Side-chain replacements in a nanobody modelled against a UPF0029 domain-containing protein

The surface covered by the binder consisted mainly of β-strands, together with an adjoining helical stretch near the C-terminus of the target, a UPF0029 domain-containing protein from Methylotenera sp. The target sequence may represent only one domain of that protein. All structures were computed, and every outcome came from comparing predicted interfaces rather than from measurement.

Target sequence: MALDAAKIGDFVEMQTVQLTIDYKQMDYLTRVLAKCNGTIVDKAFKERIDLLVTLPANEVESFLSRFAL

Starting binder sequence: QVQLQESGGGLVQAGGSLRLSCAASGRTFSSYNMGWFRQAPGKEREFVATILRLNGGTYYTDSVKGRFTISRDNAKNTVYLQMNSLKPDDTAVYYCAASRIWNQRYSLEGLVDYWGQGTQVTVSS

Backbone model:
Amino acid sequence: MALDAAKIGDFVEMQTVQLTIDYKQMDYLTRVLAKCNGTIVDKAFKERIDLLVTLPANEVESFLSRFAL
Amino acid sequence: QVQLQESGGGLVQAGGSLRLSCAASGRTFSSYNMGWFRQAPGKEREFVATILRLNGGTYYTDSVKGRFTISRDNAKNTVYLQMNSLKPDDTAVYYCAASRIWNQRYSLEGLVDYWGQGTQVTVSS
């Protein structure tokens, strides 16, 4: 079988978001990021958790709507 | 909970410099990303610069890169915008902004939690 198309993953514009959450939200955020194909790129554990995340541009508004409360 | 007051605006000739200050009062200045927006007459308010709370990272709109520098002094609860090589197109009311959430591609006004009242910057040719 000829390789008629390289198995190239979709090129998706990724965007960076900075937000702060409570410790009790961490598991929920992790699940939401997994569904949005996002990742945590930096974090700081203080009174609350500061996060820097990346996720596809088309998922950012949905993601923020879940955590803008 | 947070009140923001800009200062340092004024009239300056093209090529000149100004430093804007934004003093914050209220509880936790260090809990917010700080930034500047501007609004020229007849235009929508636009993002200028942000400094992130997490890592101190700075982001700028393309038209000001290399000319403007944002910085913060957490001890004084103050954020600054150093504006060099000013152009007539920089004429606008400049607003200080504080936000808990920031998005790199969309520096959206809807994410801003607190706005200052604005300070006028006028750059004459």

The binder was a nanobody (VHH) of 125 residues, numbered sequentially along the chain rather than by an antibody scheme. Each replacement was made in the best design so far and compared with it. The starting design could not be placed on the target with confidence.

In the first trial, the binder bearing R53P in CDR2 was predicted to underperform the starting design. Neither version had a reliable position on the target, so no contact could account for the difference. Proline removes a positive charge and restricts the backbone, and either might have mattered. The replacement was dropped.

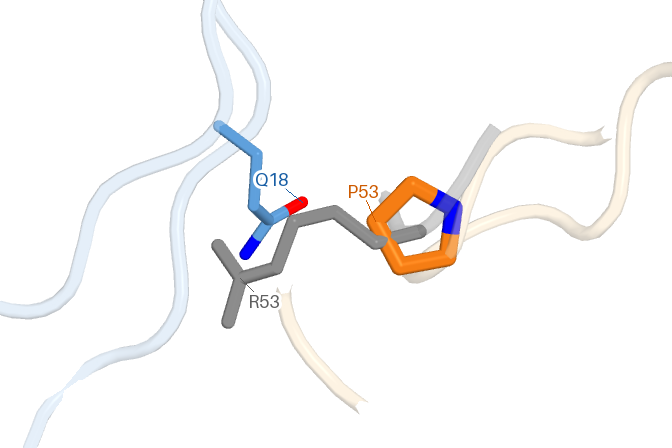
R53P near target Q18, with the old binder laid onto the new pose and, as in all close-ups, the old side chain gray, the new one orange and target residues blue. Throughout, dashed lines are the polar contacts of just the one model drawn; the text counts only contacts that most of the models share.

With N55Q, also in CDR2, the modelled binder held the target less firmly. Glutamine kept the amide group of asparagine but carried it one carbon farther from the backbone. The binding arrangement was uncertain both before and after, leaving the decline unexplained, and N55 was retained.

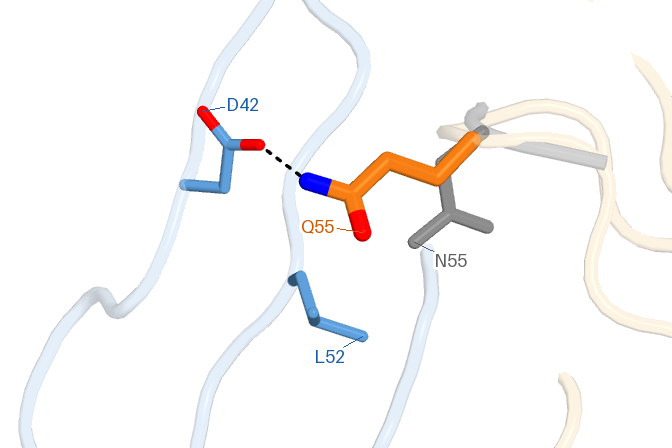
N55Q with target D42 and L52.

With R105G in CDR3, the predicted association with the target seemed to improve. The complex now had a credible arrangement, in which G105 only grazed target Q15. Since glycine offered so little contact, the benefit probably came from removing a bulky side chain or from giving the loop more backbone freedom. R105G was carried forward.

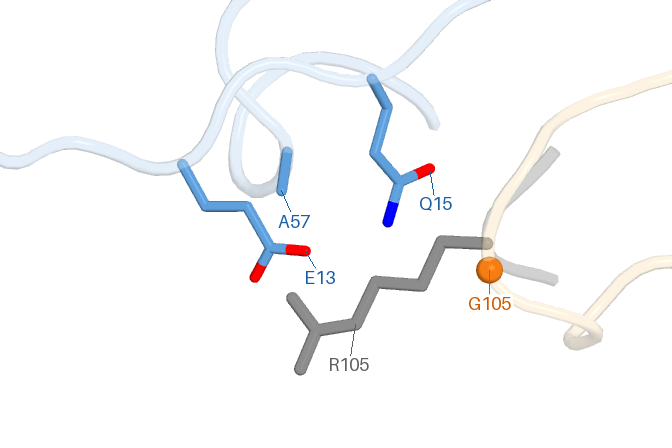
R105G with target E13, Q15 and A57.

The G57R variant, altered in CDR2, had a higher predicted affinity than the best design so far. Glycine had made no consistent contact, whereas arginine lay against target D42 and L52 and formed a salt bridge with D42. Its long side chain apparently suited a spot where an acidic group sat beside a hydrophobic one. G57R was kept.

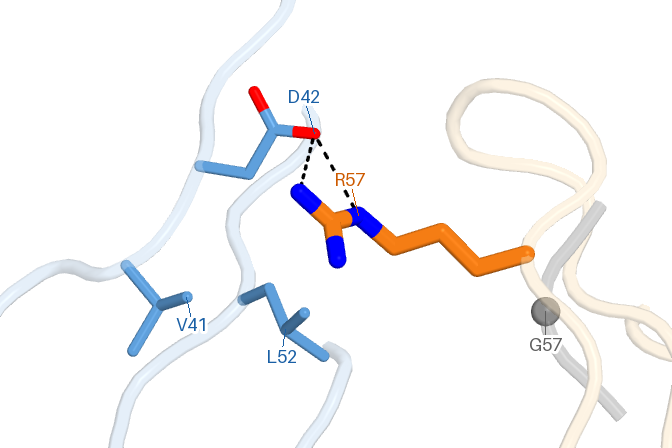
G57R with target V41, D42 and L52.

Applied to this binder, L54Y in CDR2 was predicted to be strongly detrimental to binding. Leucine had nestled among target D42, K43, A44, D50, L51 and L52, and with tyrosine the binder could no longer be placed reliably. The site probably accommodated a compact aliphatic group more easily than a long, rigid ring bearing a hydroxyl. L54 stayed.

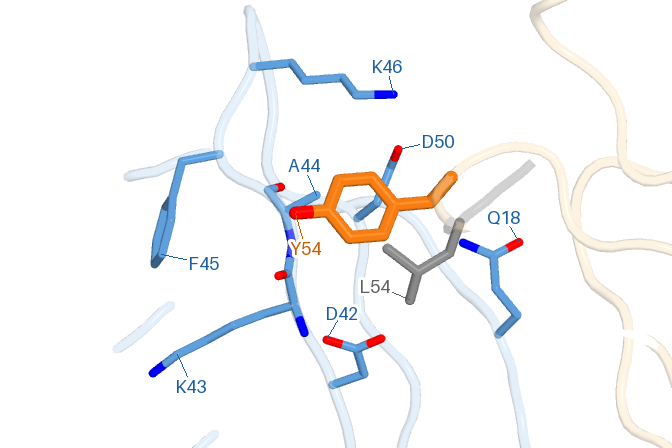
L54Y, with the variant laid onto the earlier design's pose, beside target Q18, D42, K43, A44, F45, K46 and D50.

When the binder acquired L111S in CDR3, the computed complex became much less stable. L111 had rested against L64 in the target's helix, while the serine variant had no dependable orientation. A small polar side chain presumably could not replace that hydrophobic contact, and it may also have given the loop less support. The replacement was discarded.

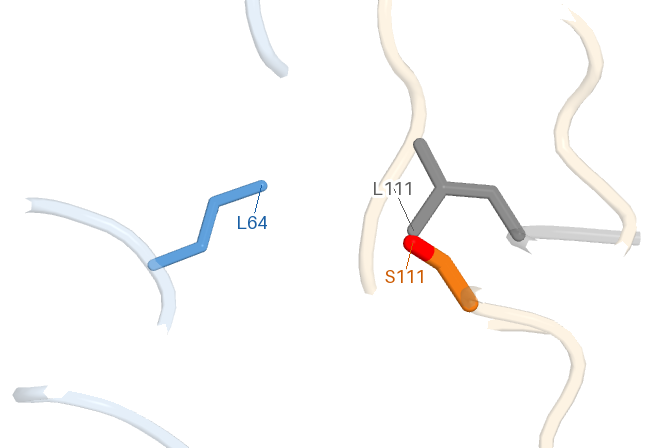
L111S with target L64.

The binder bearing S107V in CDR3 was predicted to fall far short of the best design so far. Serine had made only glancing contact with target Q15, yet valine left the whole placement in doubt. So light a contact did not explain the size of the loss, although a branched, nonpolar side chain may have disturbed the loop. S107 was retained.

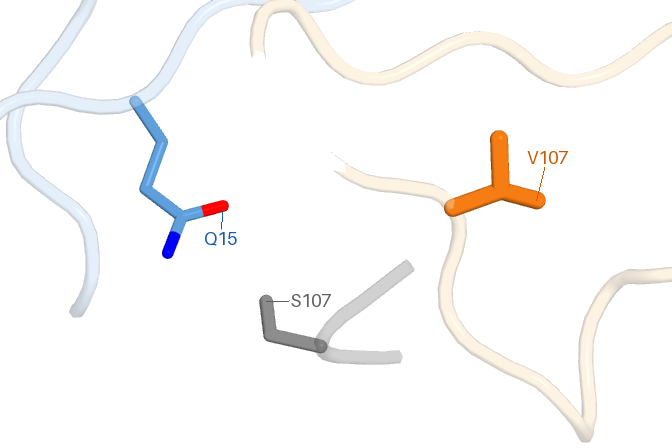
S107V, with the variant laid onto the earlier design's pose, beside target Q15.

With N103I in CDR3, the modelled binder held the target about as firmly as before. Asparagine had hydrogen-bonded to target Q15 and touched V17, and isoleucine lay against both without the hydrogen bond. Elsewhere, binder Y106 gained contact with target Q15, while binder W102 lost its packing against target T16. These gains and losses seemed to offset one another, and the replacement was not adopted.

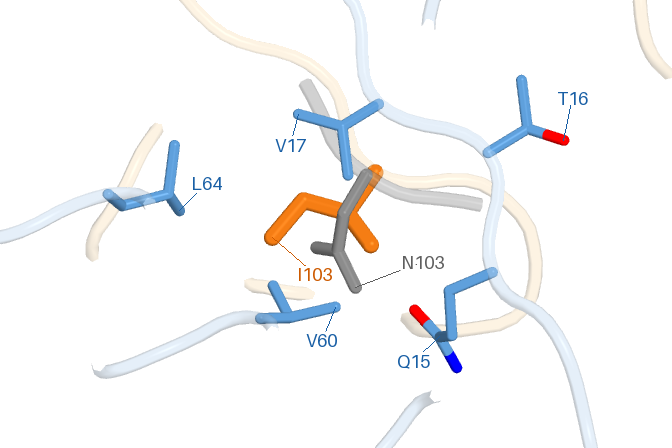
N103I with target Q15, T16, V17, V60 and L64.

With R53K in CDR2, the predicted association seemed to strengthen. Arginine had formed a salt bridge with target D50, whereas lysine lay along target Q18 and hydrogen-bonded to T20. The positive charge was preserved, so the slimmer side chain probably fitted this strand well enough to outweigh the lost ion pair. Proline, tried here earlier, could have offered neither the reach nor the donor group. R53K was carried forward.

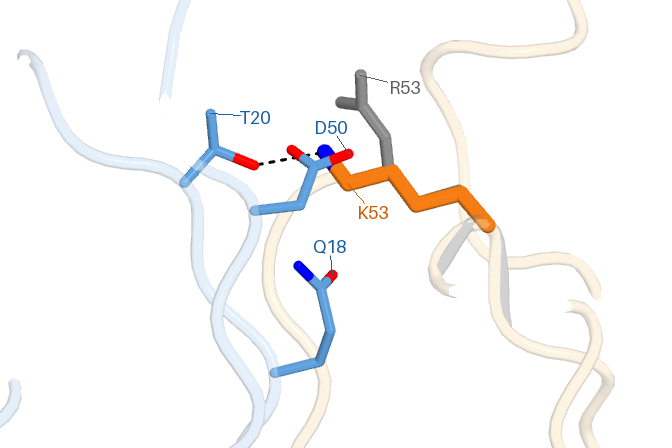
R53K with target Q18, T20 and D50.

The L54I variant had a predicted affinity similar to that of the best design so far. Isoleucine kept the contacts with target D42, K43, A44, D50 and L51 but not with target L52. That residue was now met by the binder's own L52, and binder N33 in CDR1 came to rest against target Q18. Taken with the tyrosine result, this suggested that size and aliphatic character mattered more at position 54 than the exact branching. Leucine remained in place.

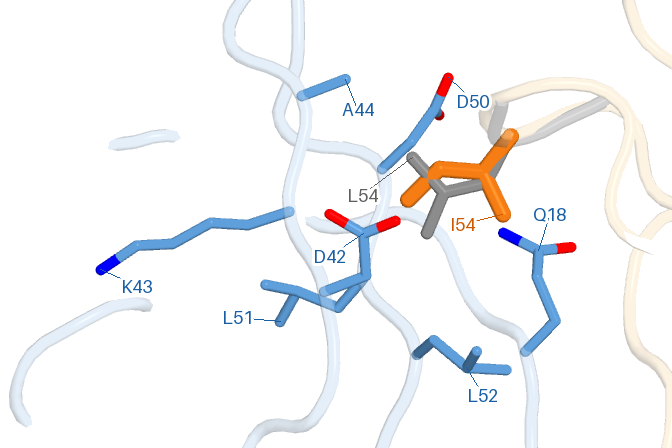
L54I with target Q18, D42, K43, A44, D50, L51 and L52.

G105R, which restored the original CDR3 residue, was predicted to be detrimental to binding. Where glycine had merely brushed target Q15, arginine lay against E13 and Q15 and formed a salt bridge with E13. The added contacts therefore did not explain the outcome. Glycine was favored in both directions of this exchange, suggesting that arginine carried a cost in loop shape or crowding that the ion pair did not repay. G105 was kept.

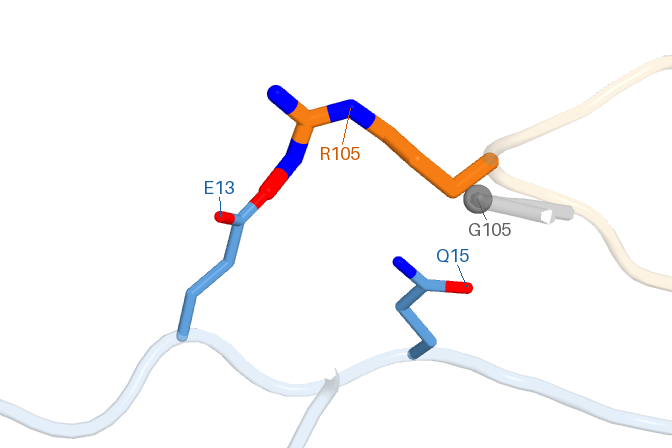
G105R with target E13 and Q15.

Once the binder acquired L52P in CDR2, the complex was predicted to be far less stable. Binder L52 had leaned against target Q18, and the proline variant could not be positioned with confidence. Proline both shortened the side chain and constrained the backbone just ahead of the contacting residues K53, L54 and N55, which may have displaced them. The replacement was dropped.

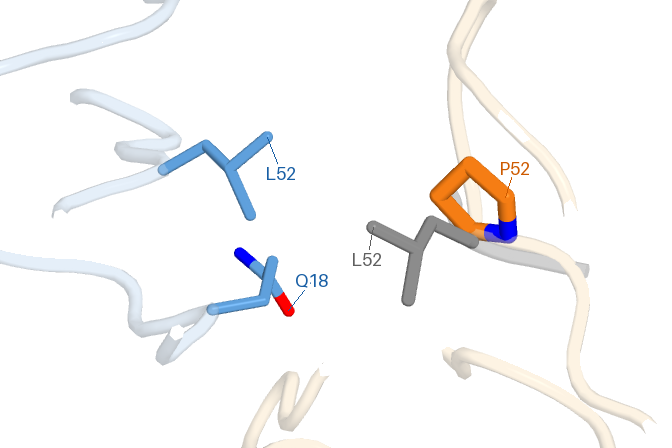
Binder L52P, with the variant laid onto the earlier design's pose, beside target Q18 and L52.

The binder bearing N55T in CDR2 underperformed the best design so far by a wide margin in the prediction. Asparagine had hydrogen-bonded to target D42, and with threonine no reliable arrangement emerged. Threonine can also donate a hydrogen bond, but its shorter, branched side chain may have put the donor in the wrong place, as the longer glutamine may have done. N55 stayed.

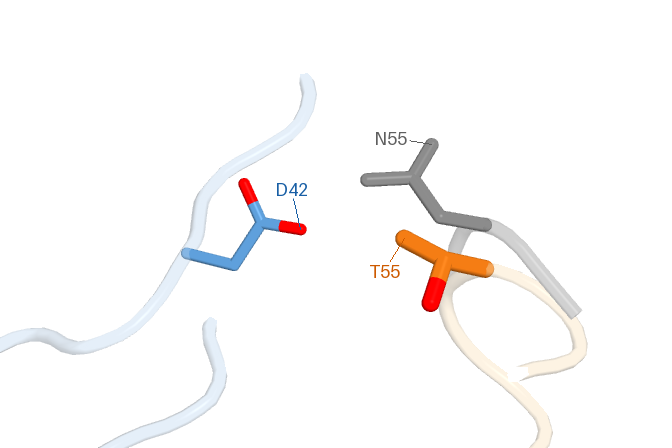
N55T with target D42.

With Y59V in CDR2, the modelled binder held the target less firmly. Tyrosine had lightly touched target T16 and L52, while valine made no persistent contact. The ring's reach appeared useful even at the margin of the interface, perhaps because it shielded neighboring contacts. Y59 was retained.

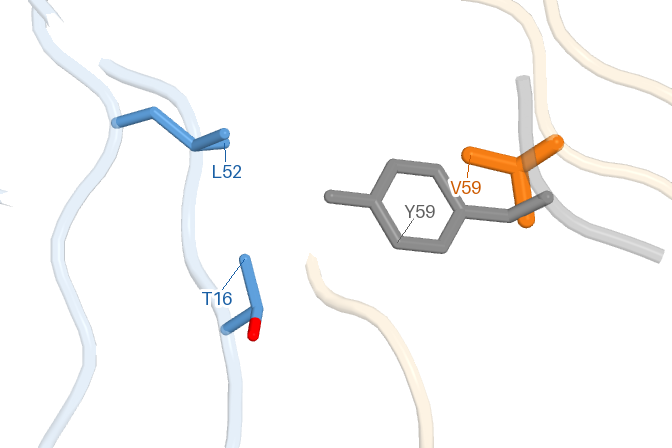
Y59V with target T16 and L52.

With L52W in the binder's CDR2, the predicted association seemed to deteriorate sharply. In place of leucine's contact with target Q18, tryptophan gave no trustworthy binding arrangement. The large indole ring was probably too bulky for the space against the target's strands, and the replacement was discarded.

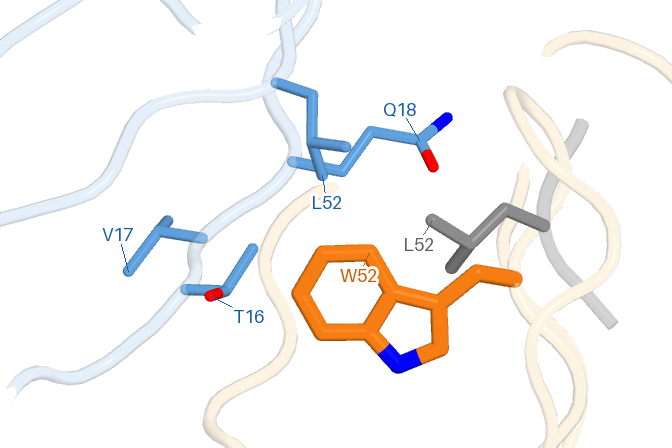
Binder L52W with target T16, V17, Q18 and L52.

The L52F variant of the binder had a much lower predicted affinity than the best design so far. Phenylalanine extended leucine's contact with target Q18 to include target T16 and L52. Binder N33 also gained packing against Q18, and binder Y59 packed against and hydrogen-bonded to T16. However, binder L54 lost its packing with target A44, binder R57 with target D42, and binder W102 with target Q18. The ring seemed to win local contacts by shifting other parts of the interface. With proline and tryptophan also unfavorable, the position appeared to need leucine's particular size and shape, and leucine was kept.

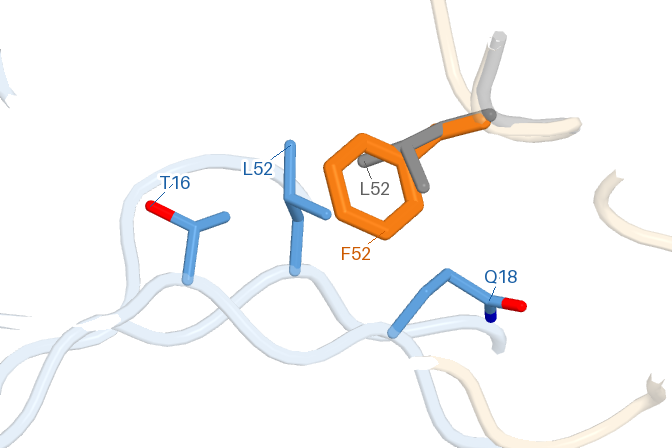
Binder L52F, with the old binder laid onto the new pose, beside target T16, Q18 and L52.

Applied to this binder, N55S in CDR2 was predicted to be highly detrimental to binding. Asparagine's hydrogen bond to target D42 gave way to a complex with no dependable orientation. Because serine is unbranched, branching alone was unlikely to explain the threonine result. The losses with glutamine, threonine and serine together pointed to asparagine's specific length and geometry, or to its ability to support a tight turn. N55 was again retained.

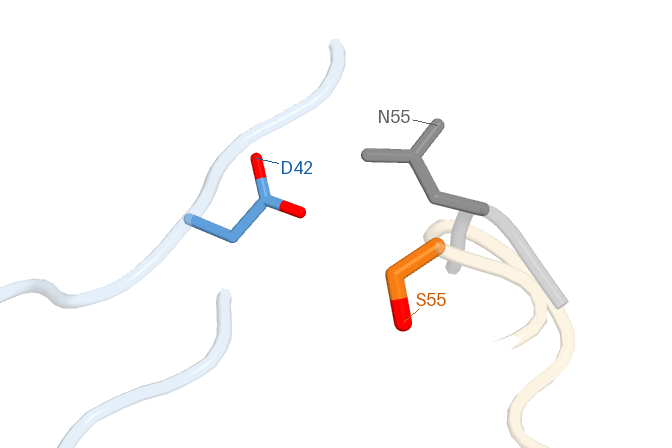
N55S, with the variant laid onto the earlier design's pose, beside target D42.

When the binder acquired I101V in CDR3, the computed complex became more stable. Isoleucine had contacted target L64 and L69, whereas valine contacted L64 and A68. The side chain remained hydrophobic and branched, and the loss of one carbon may have let it sit more comfortably against the end of the helix. I101V was kept.

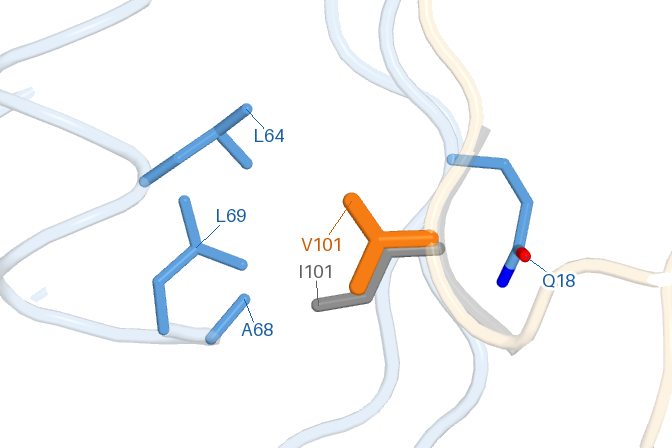
I101V with target Q18, L64, A68 and L69.

The best design overall carried R53K, G57R, I101V and R105G. It was predicted to bind far better than the starting design, although confidence in its modelled interface was only moderate.

Final binder sequence: QVQLQESGGGLVQAGGSLRLSCAASGRTFSSYNMGWFRQAPGKEREFVATILKLNGRTYYTDSVKGRFTISRDNAKNTVYLQMNSLKPDDTAVYYCAASRVWNQGYSLEGLVDYWGQGTQVTVSS

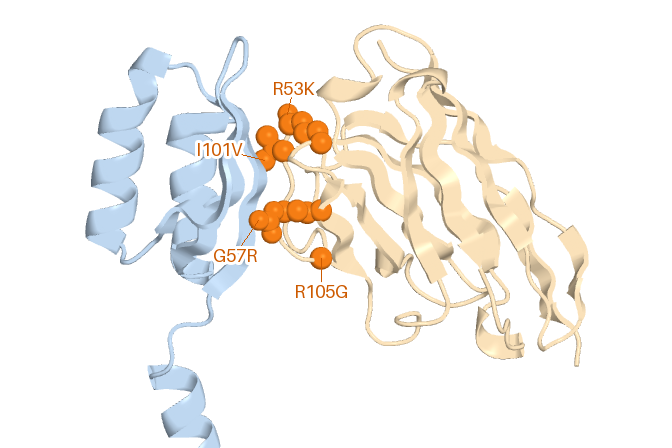
The whole final complex, with the target pale blue, the binder pale orange and the side chains that differ from the start shown as orange spheres.

In this complex, binder W102 and Q104 formed backbone-to-backbone hydrogen bonds with target Q18 and T16, respectively, pairing CDR3 with a target strand. W102 also packed against both residues, and Q104 against T16. Binder N103 and S107 hydrogen-bonded to target Q15, and binder N33 to target Q18. Binder positions 33, 102 and 104 were never varied, so their importance rested on the modelled contacts alone.

In CDR2, the predictions favored leucine or isoleucine at position 54, in the site bounded by target D42 to A44 and D50 to L52, with asparagine at 55 and arginine at 57 both engaging target D42. They also favored leucine at 52 against target Q18, lysine at 53 reaching target T20, and tyrosine over valine at 59. In CDR3, they favored hydrophobic residues facing target L64, namely valine at 101 and leucine at 111, along with glycine at 105 and serine at 107 near target Q15. Position 103 tolerated either asparagine or isoleucine.

The predictions argued against aromatic rings at binder positions 52 and 54, proline at 52 and 53, and even close polar substitutes for N55. They also disfavored valine at 107, serine at 111 and arginine at 105. Added contacts, including salt bridges, did not guarantee a predicted gain, and this target appeared to favor side chains that fitted their sites without disturbing the surrounding loops.